Client: The target is a DUF1569 domain-containing protein from Flammeovirga, possibly a single domain of it: MKKIEALLIDIESKIENHHLLQSTVSEANVGWHIKHSLLVLDSVIEAMKKSDPQKYKWSFKIPRLIVFGMNKIPRGKGKSPKMVRPETYDEASLKADLKVTQQKIADLNTLEKEKYFKHPYFGDLKKKQALKFLMIHTKHHMAIVDDIIKARNK

The starting minibinder is: SAKEKIRKLVKFLKIILPLNFSDAPEELRNGLKGVLKRLRKAMKESGIDVDEKLMKKINKYKDMLENGEGDPKDILKKVYKLVKEADAR

Folding the sequences together gives this model.
């Protein structure tokens, strides 16, 4: 919870850089990665809120165990679902989106442990696992953002 | 084939053996339970010459994982050795 909030503070400080692009690091600009991260955070939290714990099914997924053991997602692997791929954004809209995400993260305080979301590759993830996935995923994109900013500043 | 499935388990365990699960020990425990379940199934599919000692180790580690007993990293090392031994059959 507090670690995700720290990532949102980090995101907020970098919204002003949303136009920056470095094609050797990523085909998408800083704004894309920020918006994508917020869309995934929002989508996963809403999916958990709507979930029925009685329908949860544990599954053995090799990619999940590897990613959770590495605490990293390899770059350039896999494609995001269309619903979490950004189309339009600007500085004002990203700030508004961040406030929505901050409220959804606050809602996690009252979310039951057994709530879950269905990940296409990792299977069903209960709240604790889902939060770890969100940390790994957001850090992945913020590392890309940091590399873009670094490359453009030096 | 059952032999190929066991070989894939060896490769998987080799990948995760050096990784750090200290902040997600239950992921490792659950993953190892899944490995043992798959090993047991593959051994049954491969034939009738299953070593009694090998099956006893499978059950021992499964029980330890289910009961939350032992260090999951130590169990990982033991499960890796067990799956390698099964692969050698």
């Amino acid at each position: 919870m507090k670690k995700i909030e720290a990532l949102l503070i980090d995101i907020e400080s970098k919204i002003e850089n949303h136009h920056l692009l470095q094609s050797t690091v990523s085909e998408a600009n800083v704004g894309w990665h920020i918006k994508h991260s917020l869309l995934v955070l929002d989508s996963v939290i809403e999916a958990m809120k709507k979930s029925d714990p009685q329908k949860y099914k544990w599954s053995f997924k090799i990619p999940r165990l590897i990613v959770f053991g590495m605490n990293k997602i390899p770059r350039g692997k896999g494609k995001s679902p269309k619903m979490v791929r950004p189309e339009t954004y600007d500085e004002a809209s990203l700030k508004a989106d961040l406030k929505v995400t901050q409220q959804k993260i606050a809602d996690l305080n009252t979310l039951e442990k057994e709530k879950y979301f269905k990940h296409p590759y990792f299977g069903d993830l209960k709240k604790k696992q889902a939060l770890k996935f969100l940390m790994i995923h957001t850090k992945h994109h913020m590392a890309i953002v940091d590399d873009i900013i670094k490359a453009r500043n030096k | 084939s059952a032999k190929e499935k066991i070989r894939k388990l060896v490769k998987f365990l080799k990948i995760i053996l050096p990784l750090n699960f200290s902040d997600a020990p239950e992921e490792l425990r659950n993953g190892l339970k899944g490995v043992l379940k798959r090993l047991r199934k593959a051994m049954k599919e491969s034939g009738i010459d299953v070593d009694e000692k090998l099956m006893k180790k499978i059950n021992k580690y499964k029980d330890m994982l289910e009961n939350g007993e032992g260090d999951p990293k130590d169990i990982l090392k033991k499960v890796y050795k067990l799956v390698k031994e099964a692969d050698a059959r």

Where do they meet?

Consultant: The target offers a largely hydrophobic stretch from Trp58 to Met70, plus polar Lys128, Gln129 and Lys132. The binder meets it with its first two helices and the loop between them. All structures and binding effects here are predictions, and none of these binders has been made or tested.

Client: What does the binder edit Glu27→Asp do as a first step?

Consultant: It is predicted to weaken binding sharply. Glu27, in helix 2, forms a salt bridge with target Arg64, hydrogen-bonds to Gln129 and lies against Leu65 and Phe68. Aspartate keeps the charge but may fall short of these partners. No reliable pose emerges, so Glu27 stays.

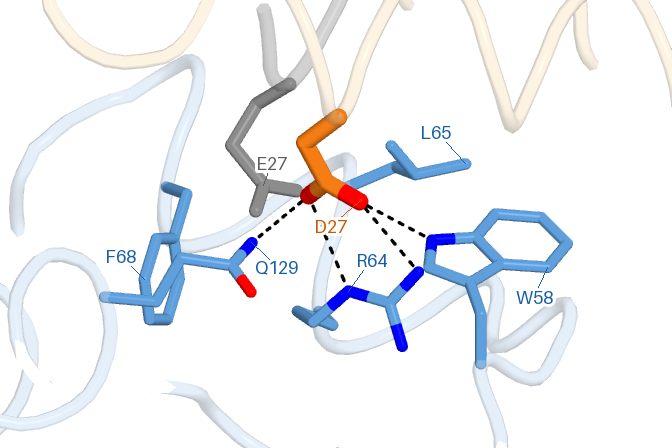
Glu27→Asp near target Arg64, Phe68 and Gln129, with the old side chain gray, the new one orange and target residues blue. Dashes in these pictures mark polar contacts in a single prediction; a bond that most other predictions lack is treated as absent in the text.

Client: And Phe12→Leu?

Consultant: This is predicted to strengthen binding greatly. In helix 1, Phe12 touches target Phe60, Ile62 and Leu65, while leucine trades Phe60 for Ile66. A smaller, flexible side chain probably nests better among these aliphatic residues. This becomes the best design so far.

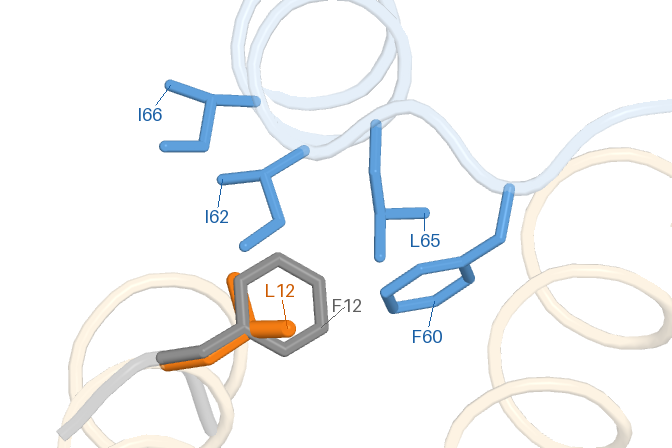
Phe12→Leu beside target Phe60, Ile62, Leu65 and Ile66.

Client: With Leu12 in place, what about Asp23→Gly + Glu27→Leu?

Consultant: The pair is predicted to destabilize the complex severely, leaving its arrangement uncertain. It removes the acids that pair with target Lys132 and Arg64, respectively. Lost charge pairing is a plausible cause, though the two effects cannot be separated.

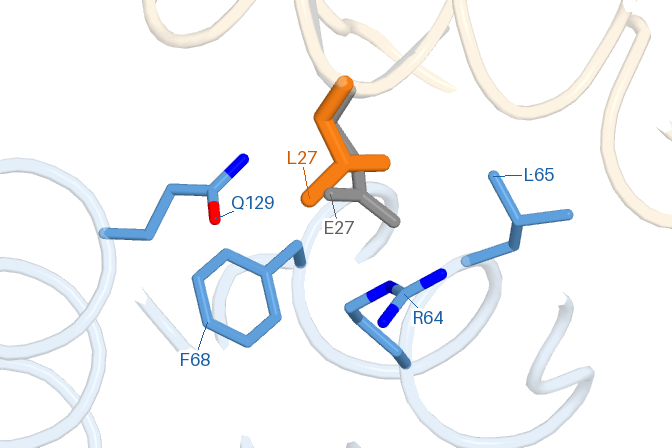
Glu27→Leu near target Arg64, Phe68 and Gln129.

Client: Leu12→Ile + Phe21→Leu?

Consultant: Binding is predicted to weaken greatly, with no dependable pose. Isoleucine branches closer to the backbone, and leucine lacks the loop ring that rests on target Leu65 and Gly69. Either could spoil the fit despite staying hydrophobic.

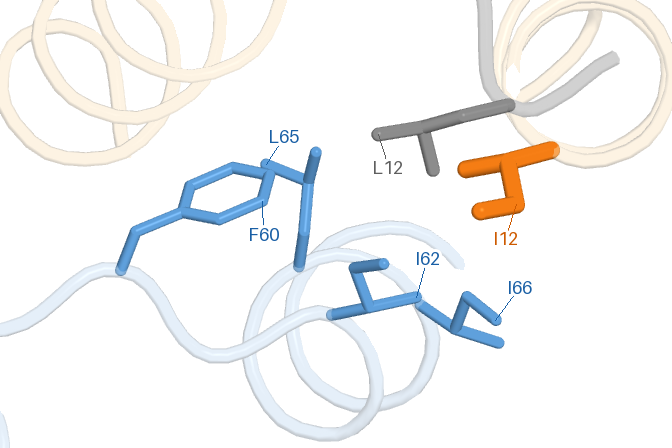
Leu12→Ile beside target Ile62, Leu65 and Ile66.

Client: How does Glu27→Asp fare on the Leu12 design?

Consultant: It too is predicted to weaken binding substantially. Aspartate holds on to target Arg64 and Phe68 but loses the hydrogen bond to Gln129, perhaps through its shorter reach in this setting.

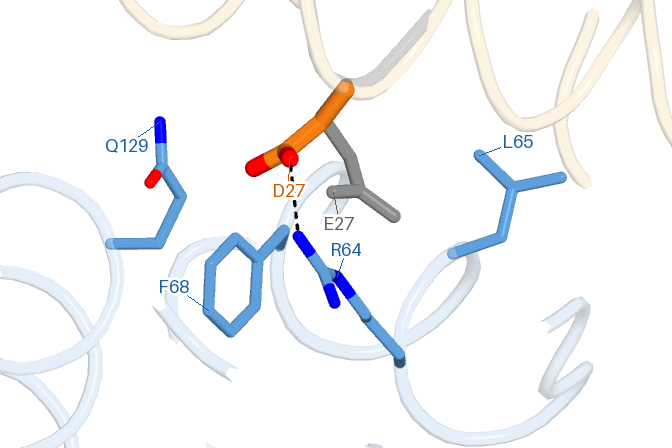
Glu27→Asp near target Arg64, Leu65, Phe68 and Gln129.

Client: Ala24→Val?

Consultant: Predicted binding is essentially unchanged. Both loop residues lean on target Lys132, which binder Asp23 now also nestles against. That extra contact brings no clear benefit, so the edit is set aside.

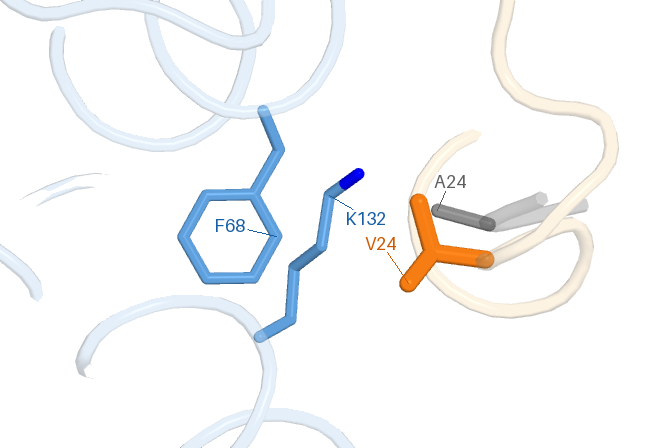
Ala24→Val near target Phe68 and Lys132.

Client: What happens with Asn30→Tyr?

Consultant: It is predicted to weaken binding. This helix 2 position touches target Trp58 before and after. Aromatic rings can pair well, but tyrosine gains no new partner, and the contacts leave the decline unexplained.

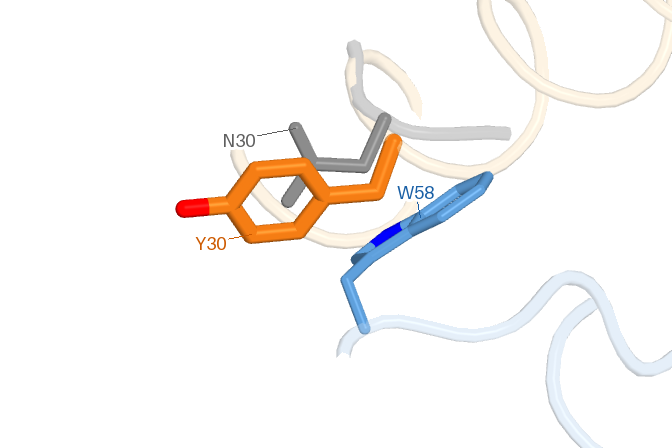
Asn30→Tyr beside target Trp58.

Client: Asp23→Val + Gly31→Ile?

Consultant: Together they are predicted to destabilize the complex heavily, and no pose is convincing. Valine cannot form the salt bridge to target Lys132. Gly31, in helix 2, only grazes target Trp58, Phe60 and Leu65, but that need not mean isoleucine has room. Either edit could be responsible.

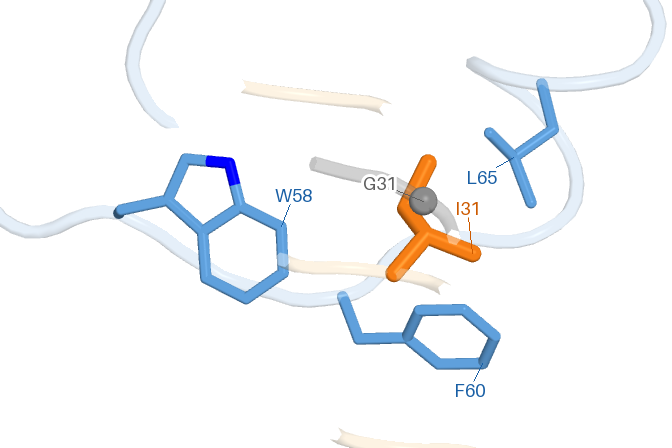
Gly31→Ile facing target Trp58, Phe60 and Leu65.

Client: And Ala24→Val + Glu27→Asp?

Consultant: The combination is predicted to strengthen binding. Val24 stays against target Lys132, and Asp27 keeps Arg64, Phe68 and, this time, Gln129. Binder Asp23 adds a backbone hydrogen bond to target Lys128 and packing against Lys132, while binder Ile15 leaves target Ile66.

Neither edit helps alone, so valine may seat the loop in a way that suits the shorter acid. Both join Leu12 in the best design so far.

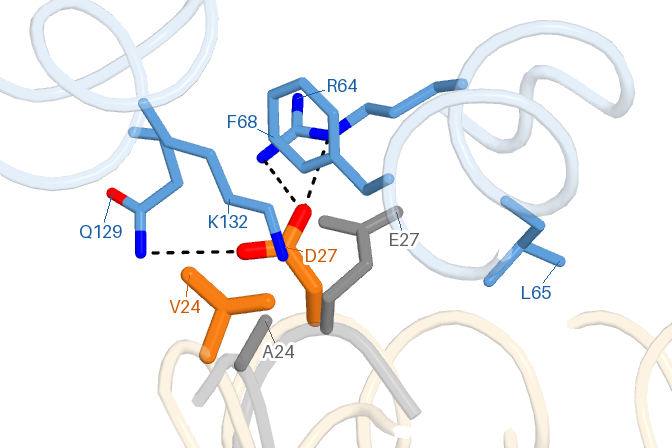
Ala24→Val + Glu27→Asp near target Arg64, Phe68, Gln129 and Lys132.

Client: From there, Leu19→Trp?

Consultant: That is predicted to weaken binding considerably. Leucine in the loop covers target Gly69 and Met70. Tryptophan also reaches Ile66, but binder Asp27 loses its hydrogen bond to target Gln129. The bulky ring may shift the binder enough to disturb that polar contact.

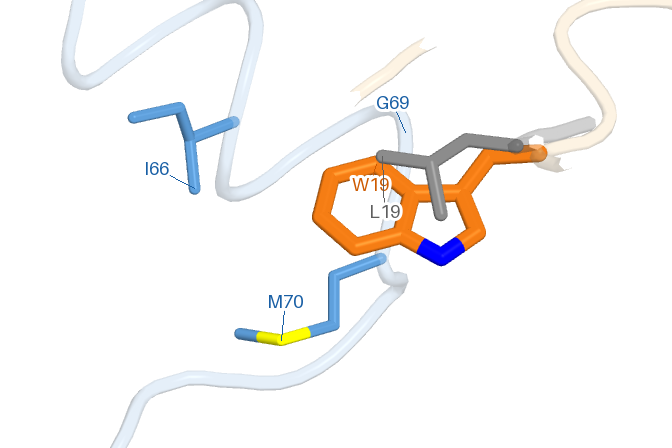
Leu19→Trp beside target Ile66, Gly69 and Met70.

Client: Leu12→His?

Consultant: The complex is predicted to be strongly destabilized. Leucine now lies against target Ile62 and Ile66, whereas histidine keeps only Ile62. A polar ring is probably a poor match for this greasy patch.

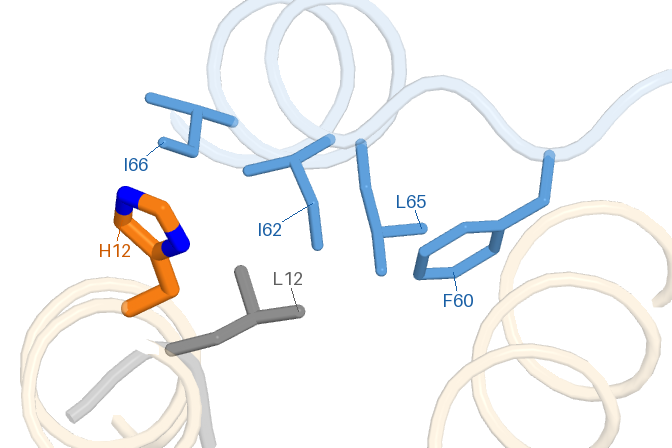
Leu12→His near target Phe60, Ile62, Leu65 and Ile66.

Client: What about Phe21→Met + Gly31→Met?

Consultant: This step is predicted to weaken binding drastically, and the binder's placement becomes unclear. One methionine replaces the flat ring over target Leu65 and Gly69, and the other may crowd Trp58, Phe60 and Leu65. Their shares of the loss are unknown.

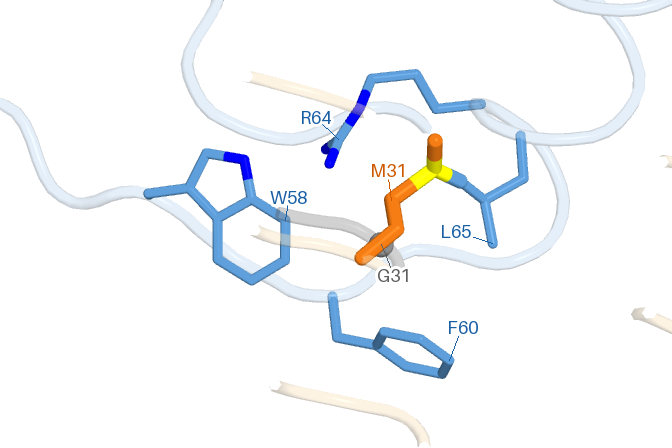
Gly31→Met facing target Trp58, Phe60, Arg64 and Leu65.

Client: Val24→Ile?

Consultant: Predicted stability hardly moves. Isoleucine keeps target Lys132 and reaches Phe68, but binder Asp27 loses its own contact with Phe68. The exchange may simply cancel out, and Val24 stays.

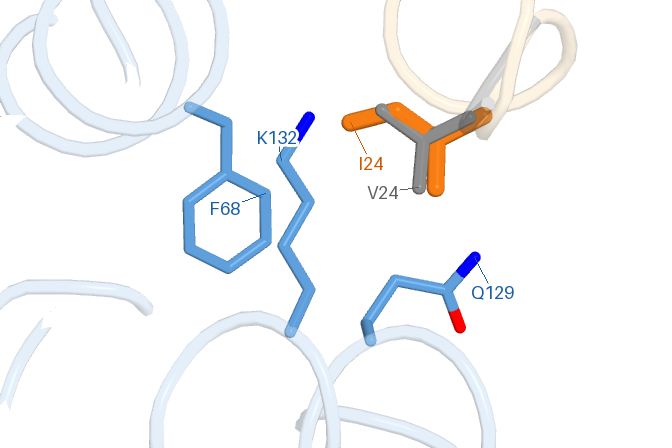
Val24→Ile near target Phe68, Gln129 and Lys132.

Client: Phe21→Glu + Asp27→Asn?

Consultant: These are predicted to destabilize the complex greatly, with no trustworthy pose. Glutamate brings charge to the nonpolar spot at target Leu65 and Gly69, while asparagine removes the charge that pairs with Arg64. Both could contribute.

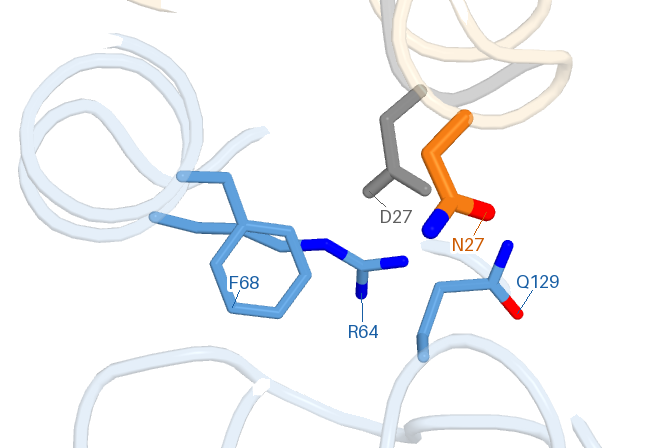
Asp27→Asn, laid onto the earlier design's pose, near target Arg64, Phe68 and Gln129.

Client: How about Leu19→Val + Phe21→Trp?

Consultant: Binding is predicted to weaken markedly. Valine keeps target Gly69 but loses Met70, and tryptophan merely brushes Leu65 and Gly69. Binder Leu12 moves from target Ile66 to Leu65, and binder Asp23 loses its salt bridge and packing with target Lys132. The pair seems to unseat the loop.

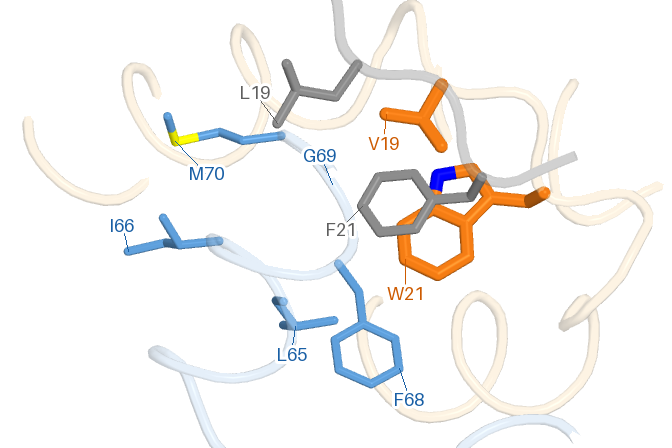
Leu19→Val + Phe21→Trp near target Leu65, Ile66, Gly69 and Met70.

Client: Asp23→Ala + Glu26→Leu?

Consultant: The step is predicted to destabilize the complex substantially. Alanine gives up the backbone hydrogen bond to target Lys128 and the salt bridge to Lys132, which it scarcely reaches. Leucine, in helix 2, drops Glu26's hydrogen bond to target Gln129 and finds no lasting partner. Binder Val24 gains target Phe68, apparently too little to compensate.

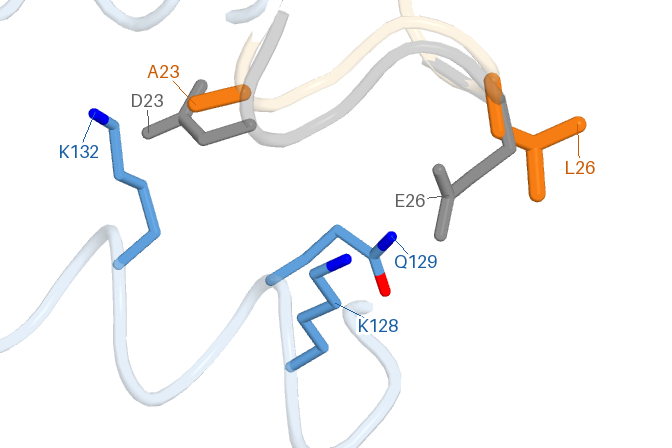
Asp23→Ala + Glu26→Leu near target Lys128, Gln129 and Lys132.

Client: Which design comes out best overall?

Consultant: The one carrying Phe12→Leu + Ala24→Val + Glu27→Asp. Its interface is modelled with confidence, and it is predicted to bind much more strongly than the start: SAKEKIRKLVKLLKIILPLNFSDVPEDLRNGLKGVLKRLRKAMKESGIDVDEKLMKKINKYKDMLENGEGDPKDILKKVYKLVKEADAR

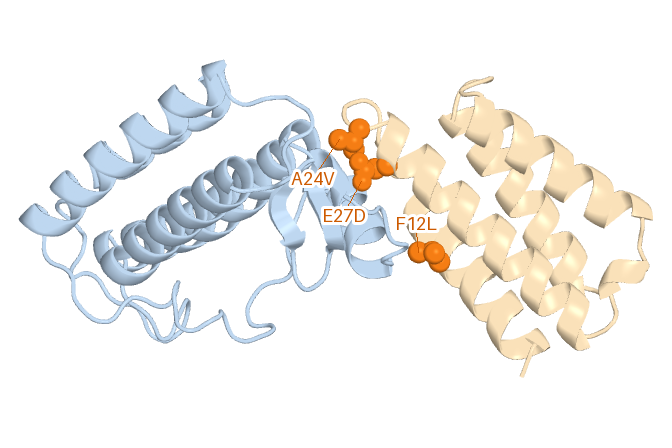
The final complex, with the target pale blue, the binder pale orange and side chains that differ from the start as orange spheres.

Client: So what does this target want from a binder?

Consultant: The predictions favor well-fitted hydrophobic side chains beside a cluster of acids. On the hydrophobic side, they favor Leu12 against target Ile62 and Ile66, Leu19 over Gly69 and Met70, and Phe21 over Leu65 and Gly69. Binder Asn30 meets target Trp58, while binder Val35 and Arg38, never varied, cover target Phe60.

On the polar side, they favor Asp23 toward target Lys128 and Lys132, Glu26 toward Gln129, and an acid at 27 toward Arg64 and Gln129. Aspartate there comes out ahead only alongside Val24, which isoleucine can replace with little change.

They disfavor phenylalanine or histidine at binder position 12, tryptophan at 19 and tyrosine at 30. Replacing Phe21, enlarging Gly31 or neutralizing those acids also looks risky, though that evidence comes only from paired edits.